# Designing a minibinder for a sigma-70 factor

The target is the RNA polymerase sigma-70 factor from Cytophagales.

Target sequence: MNAYADHSDEQLLSAIRSDDAQAFSEFVRRYWKKAYHITYSKVRSQSITEEIVQDLFTSLWDKRATLSIANVDAFVFTCLRNKAINYIESQLVRKKYWDYYKAFIPQQEESTRRAVEFNELMQAVETCVQTLPEKSRSVFRLSRLEGVSNREIAERLNLSEKAIEYHLTKSLKVVRLALKDFTLLLLVAFHL

Starting binder: FIRAFLAMAPDPEIAEMVEIIFYLLLPNGPSGRITREDFAEFLEDVTEDPEFREAFLERYDAAQ

Modelled complex:
């Protein structure tokens, strides 16, 4: 039985700040559907919507001690809008990367300065990805090259989402080391 | 973060390559947000120069 079913949002937030998990469960129950619809209208993916909404509530619980929310509806809307915009922007970068990658696959004799620099990056990435253990290689390709969500990758590979995060974290370390000199050169040029 | 950070680039070509590097090497949740801790960890992996890392963390903070 949830003792907070008749409590106001302000009462729930006060209890949540005091680590009351039951009050948090009631808060999630009240706002989940609205959060889902707001997010889905922007990202149009059930799995991504669920991840964004879950991330909202997880962050809210994690930062509960310092929360001060005057208008719950406005706060939820603003947070979800920002998260959806960040997701959409990352998808645009993925599309740009994929367009470059497709152009790299055909062997090209003529090259511009940009095509030469991009080919060097893609070659280093591909060489590094081939050194990854099979599961980590599959996860990295699906996530970064194909843009598949962690939830969908987990379903396809019959792994937990936490296992997907583990493989990505491990793979990122390996790829960062392999691309270290190239990355540093770009950052130095950026800094100047 | 990323768009504001890249606006500080001296050259659109460099900004584009850095954007791709960030996409590939930074952790991306479904929200697409990159925390200060994530960026600091990335910088530790790519350079050992603490002054260089601090300079880029200052740029991260300015882009917020």

Every structure and binding effect described here is a computed prediction, not a measurement.

## Mutant 1

Is the Leu6→Phe/Phe22→Met mutant predicted to bind better than the starting design? No, it is predicted comparable, so the start remains the reference, the best design so far. Phe6 rests against target Phe190, which leucine only grazed, while Met22 loses a faint touch on target Leu187. These small changes may offset each other.

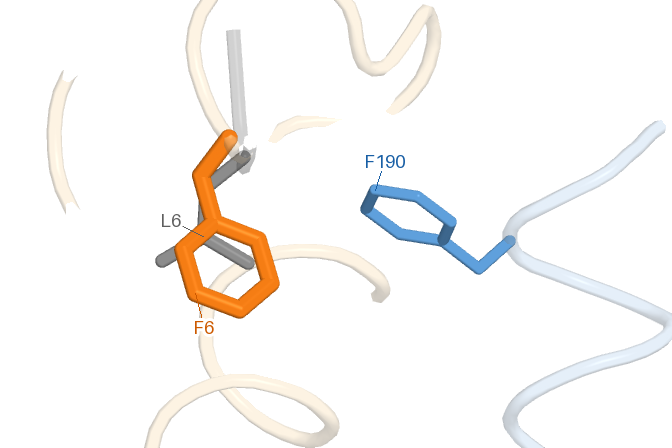
Leu6→Phe beside target Phe190, with the old side chain gray, the new one orange and the target blue. Each close-up shows one of several predicted models, with close polar atoms joined by dashes; a bond that most other predictions lack is treated as absent in the text.

## Mutant 2

Does Thr47→Tyr/Arg59→Asn do anything to binding at all? Yes, it is predicted to weaken it. In the reference, Thr47 brushes target Lys180 and Leu184, and Arg59 hydrogen-bonds to the backbone of target His191. The mutant cannot be placed reliably, so its contacts offer no explanation.

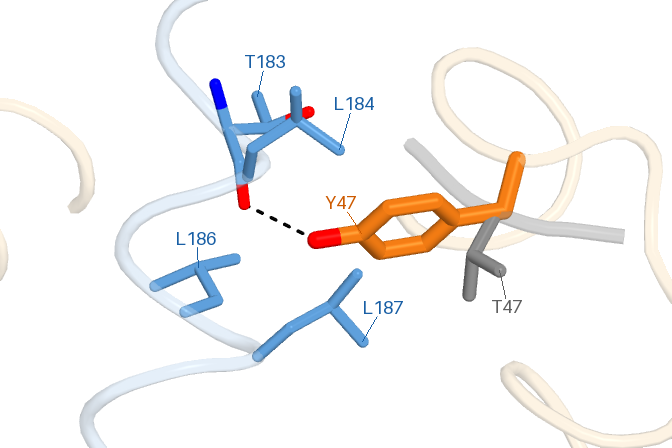
Thr47→Tyr with target Thr183, Leu184 and Leu187.

## Mutant 3

Is Ile21→Trp/Asp45→Trp/Glu48→Trp/Arg59→Tyr a weaker or stronger partner for the target? Far weaker, the prediction suggests, with no dependable binding mode. Tryptophan cannot reproduce Asp45's salt bridges to target Lys173 and Arg176, and may be too bulky where Ile21 meets target Leu121 and Phe182.

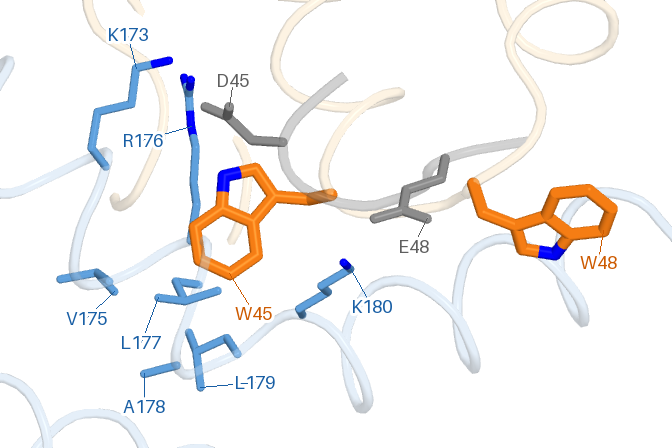
Asp45→Trp/Glu48→Trp laid onto the reference pose, near target Lys173, Arg176 and Lys180.

## Mutant 4

Is Pro10→Leu/Leu24→Trp likely to make the binder stickier? No, it is predicted to be much less sticky, and its placement is uncertain. Pro10 normally lies against target Phe190, and Leu24 against target Tyr97. Losing proline may loosen the binder's loop, while tryptophan may crowd the interface.

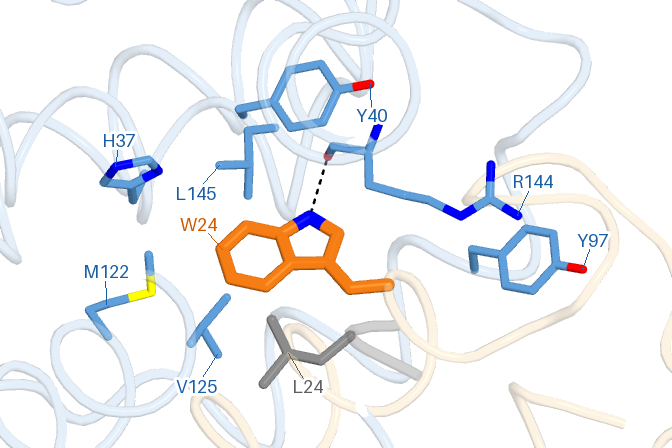
Leu24→Trp among target Tyr97, Met122, Arg144 and Leu145.

## Mutant 5

Is Arg3→His/Glu13→Asp/Tyr23→Asp/Phe42→Asp predicted to be the better binder? No, it is predicted far worse, with no trustworthy complex. Tyr23 covers target Val93, Arg94 and Tyr97 in the reference, and Phe42 meets target Arg176, Thr183 and Leu187. Short, charged aspartates probably cannot replace that packing, and Arg3's salt bridge to target Glu89 is also at risk.

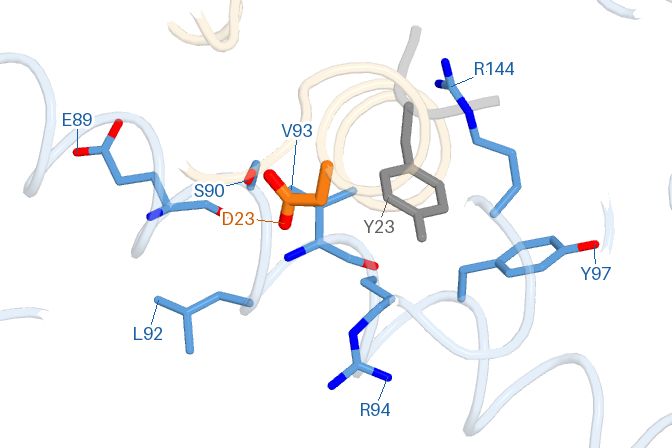
Tyr23→Asp laid onto the reference pose, near target Val93, Arg94, Tyr97 and Arg144.

## Mutant 6

Does Val46→Thr/Arg59→Lys affect binding? Yes, it strengthens predicted binding, and both replacements enter the reference. Thr46, branched like valine, keeps target Thr183 and adds Leu184. Lys59 lies against target His191 instead of hydrogen-bonding to its backbone, and binder Pro10 gains target Leu192. A closer fit along the target's last helix may explain the gain, though neither replacement is tested alone.

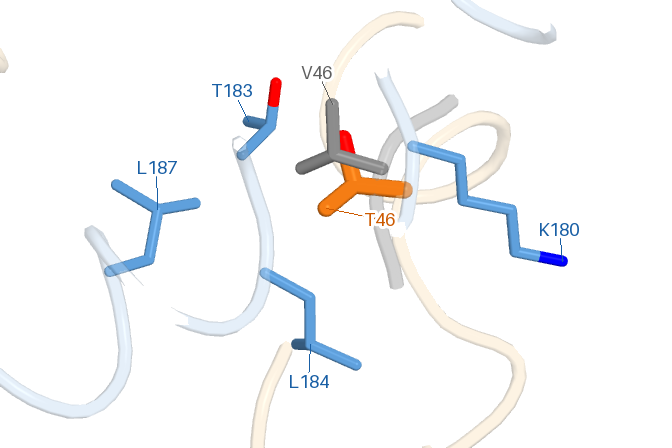
Val46→Thr with target Lys180, Thr183, Leu184 and Leu187.

## Mutant 7

Is Glu16→Tyr/Ile21→Trp/Tyr23→Ser/Asp45→Trp a weaker or stronger partner? Much weaker, by prediction, and no clear arrangement emerges. The replacements remove the charges that pair Glu16 with target Arg114 and Asp45 with target Lys173 and Arg176. Enlarging Ile21 and stripping away Tyr23's ring could add to the cost.

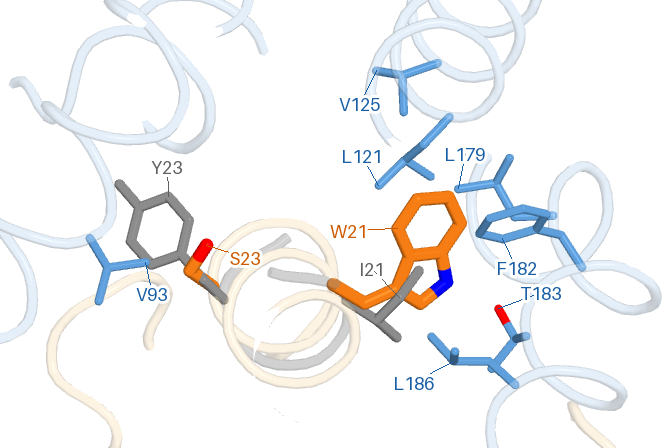
Ile21→Trp/Tyr23→Ser laid onto the reference pose, near target Val93, Leu121, Phe182 and Leu186.

## Mutant 8

Is Ile21→Phe/Phe22→His likely to make the binder stickier? No, it is expected to be far less sticky, and its docking is unresolved. Ile21 sits among target Leu121, Phe182 and Leu186, where a rigid ring may not fit. Phe22 only skims target Arg144, so any harm from histidine might arise within the binder's own fold.

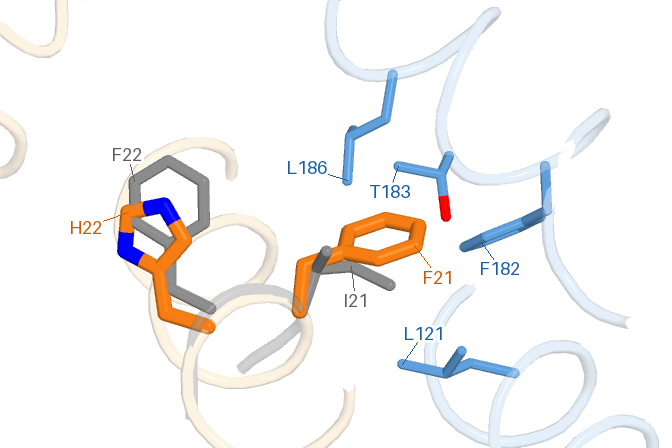
Ile21→Phe/Phe22→His laid onto the reference pose, near target Leu121, Phe182 and Leu186.

## Mutant 9

Is Phe5→Gln/Ala9→Met/Phe22→Leu/Lys59→Arg predicted to bind better? No, far worse. Gln5 still touches target Phe190, Met9 moves to target Val188 and Ala189, Leu22 reaches target Leu186, and Arg59 hydrogen-bonds to the target backbone. However, binder Met8 and Pro10 both leave target Phe190, and Pro10 also loses target Leu192. Disturbing this nonpolar cover plausibly outweighs the new contacts.

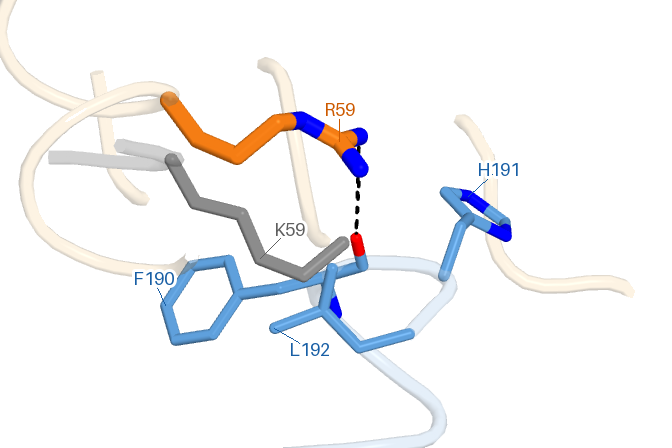
Lys59→Arg with target Phe190, His191 and Leu192.

## Mutant 10

Does Ser31→Ala/Phe56→Gln change binding at all? Yes, it greatly weakens it in the prediction. Binder position 31 hardly meets the target either way. Phe56 lies against target Leu187, Phe190 and His191, whereas Gln56 makes no lasting contact, and binder Phe42 loses target Leu187 too. A polar amide seems poorly suited to this largely greasy patch.

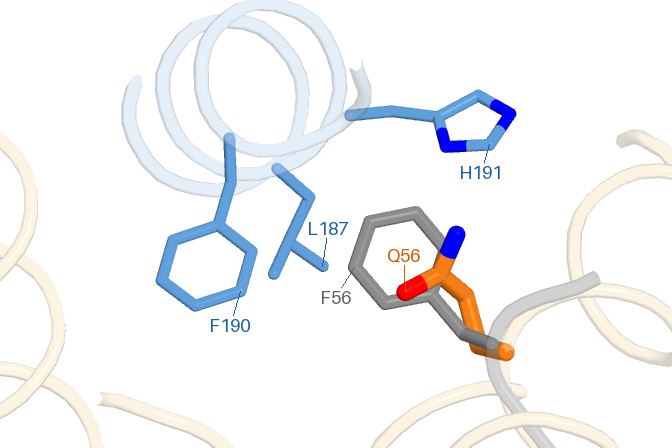
Phe56→Gln with target Leu187, Phe190 and His191.

## Mutant 11

Is Val18→Leu/Phe52→Leu a weaker or stronger partner? Weaker, as modelled. Leu18 keeps target Phe190 and adds Leu186, but binder Ile21 loses target Phe182 and Leu186. Leu52 touches only target His191, where the phenylalanine spanned target Leu184, Leu187 and Val188. Shape therefore seems to matter even among nonpolar side chains.

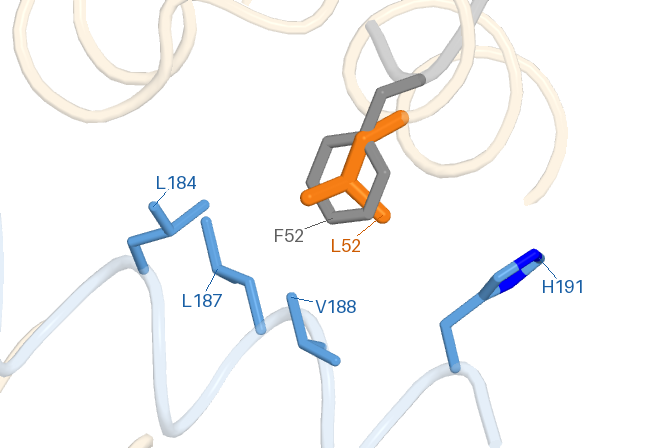
Phe52→Leu with target Leu184, Leu187, Val188 and His191.

## Mutant 12

Is Ile20→Val/Leu24→Asp/Leu26→Trp/Phe42→His likely to make the binder stickier? No, it is computed to be far less sticky, without a reliable bound structure. Asp24 would put a charge near target Met122, Val125 and Leu145, all nonpolar. Val20 may fall short of target Tyr97 and Phe118, and His42 offers target Leu187 a more polar ring.

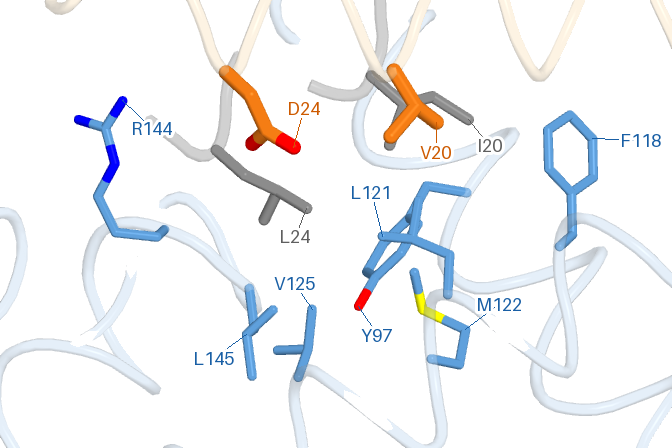
Ile20→Val/Leu24→Asp laid onto the reference pose, near target Tyr97, Phe118, Val125 and Leu145.

## Mutant 13

Is Phe1→Ser/Ile14→Val/Leu26→Ile/Phe56→Met predicted to be the better binder? Yes, it is predicted better, and all four replacements join the reference. Ser1 stays off the interface, Val14 keeps target Ala189 and Phe190, and Ile26 preserves a backbone hydrogen bond to target Arg144. Met56 retains only target Phe190, but unlike glutamine keeps a nonpolar contact there.

Elsewhere, binder Pro27, Thr47 and Phe52 gain target Leu172, Leu184 and His191, respectively. The benefit may come from this overall settling, and no single replacement can be credited.

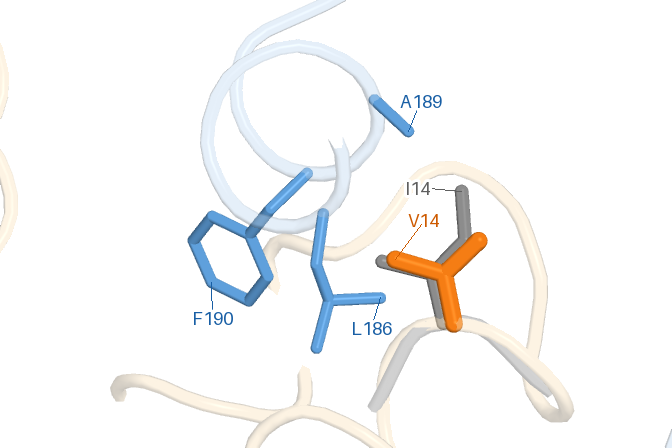
Ile14→Val with target Leu186, Ala189 and Phe190.

## Mutant 14

Does Pro10→Asn/Val18→His/Leu25→Tyr/Phe52→His do anything to binding? Yes, predicted binding falls sharply, and the binder's position becomes uncertain. Each replacement brings a polar group to a nonpolar contact. Val18, for example, faces target Leu186 and Phe190, while Leu25 nestles against target Val175, Arg176 and Leu179, where tyrosine may also be too large.

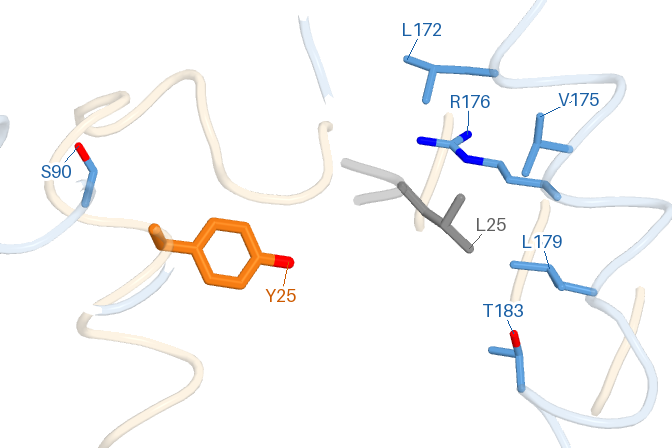
Leu25→Tyr laid onto the reference pose, near target Val175, Arg176 and Leu179.

## Mutant 15

Is Pro10→Asn/Phe42→Met a weaker or stronger partner? Weaker, according to the prediction. Asn10 leaves target Phe190 and only grazes Leu192. Met42 keeps target Arg176 but loses Thr183 and Leu187. A new hydrogen bond from binder Asn28 to target Arg94 apparently cannot repay the lost packing.

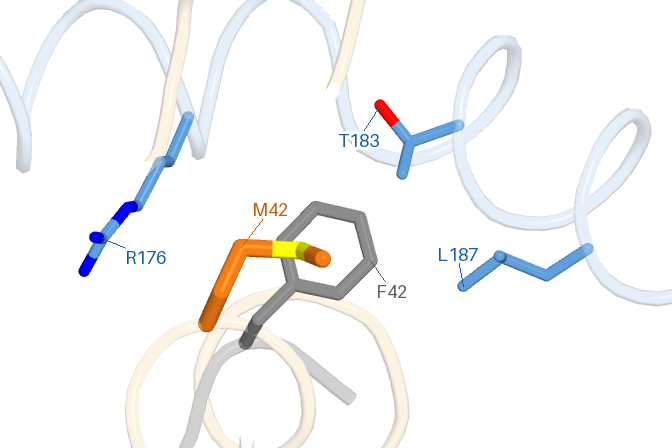
Phe42→Met with target Arg176, Thr183 and Leu187.

## Mutant 16

Is Ile26→Leu/Thr46→Val likely to make the binder stickier? No, predicted binding is about unchanged, and the reference stays. Leu26 keeps the backbone hydrogen bond to target Arg144, and Val46 touches target Thr183 and Leu184 just as threonine does. Both restore starting residues, suggesting that the earlier gains owe more to the accompanying replacements.

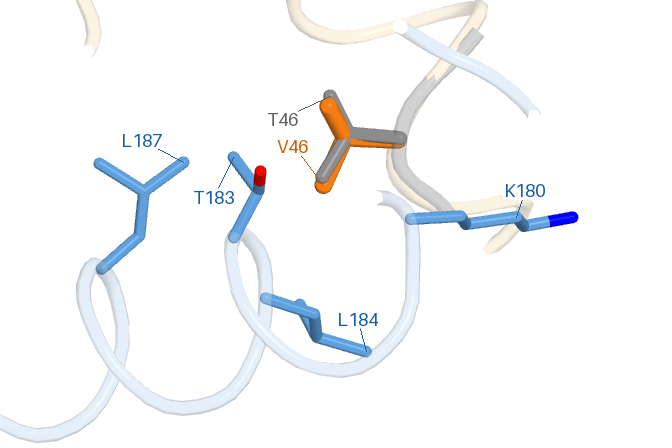
Thr46→Val with target Lys180, Thr183, Leu184 and Leu187.

## Mutant 17

Is Pro10→Ser/Leu24→Asn predicted to bind better? No, far worse. Ser10 lets go of target Phe190 and Leu192. Asn24 keeps its backbone hydrogen bond to target Arg144 but loses leucine's packing against that residue and target Tyr97. The binder shifts, and its Glu16 and Glu19 lose their salt bridges to target Arg114 and Lys96, so the nonpolar contacts probably help hold it in register.

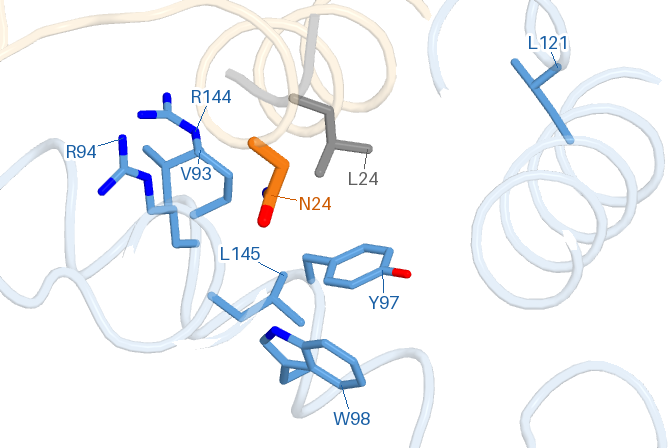
Leu24→Asn with target Tyr97, Arg144 and Leu145.

## What does this target want from a binder?

The best design is mutant 13, which carries Phe1→Ser/Ile14→Val/Leu26→Ile/Val46→Thr/Phe56→Met/Arg59→Lys. It is predicted to bind far better than the start, with a confidently modelled interface.

Final binder: SIRAFLAMAPDPEVAEMVEIIFYLLIPNGPSGRITREDFAEFLEDTTEDPEFREAMLEKYDAAQ

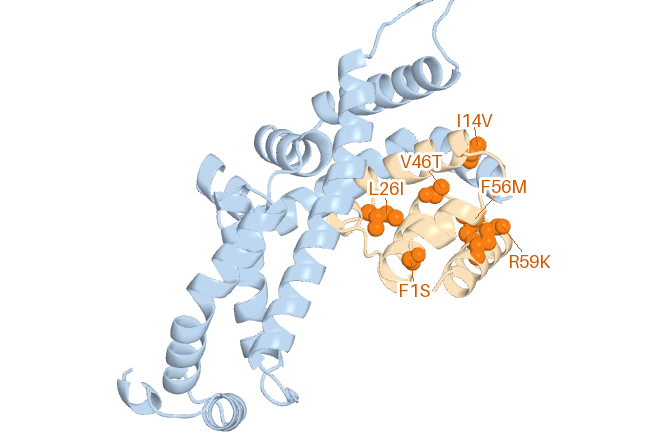
The final complex, with the target pale blue, the binder pale orange and side chains that differ from the start as orange spheres.

The predictions favor broad nonpolar coverage of the target's last helix. Binder Phe5, Ala9, Pro10, Val14, Val18 and Met56 surround target Phe190, while the rings of binder Phe42 and Phe52 cover the area around target Leu187. On the binder's second helix, they favor medium-sized aliphatic side chains at Ile20, Ile21, Leu24 and Leu25, alongside the ring of Tyr23.

Around this core, the favored designs keep acidic Glu16, Glu19, Glu41 and Asp45 facing target Arg114, Lys96, Lys173 and Arg176, together with backbone hydrogen bonds to target Arg144 and Arg176. Conservative swaps at binder positions 14, 26 and 46 appear tolerated.

The predictions disfavor designs that replace Pro10, put aromatic rings at 21, 24 or 25, remove Asp45's charge, give up the rings at 23, 42 or 52, or make 24 or 56 polar. Because every mutant combines replacements, each of these preferences remains an inference.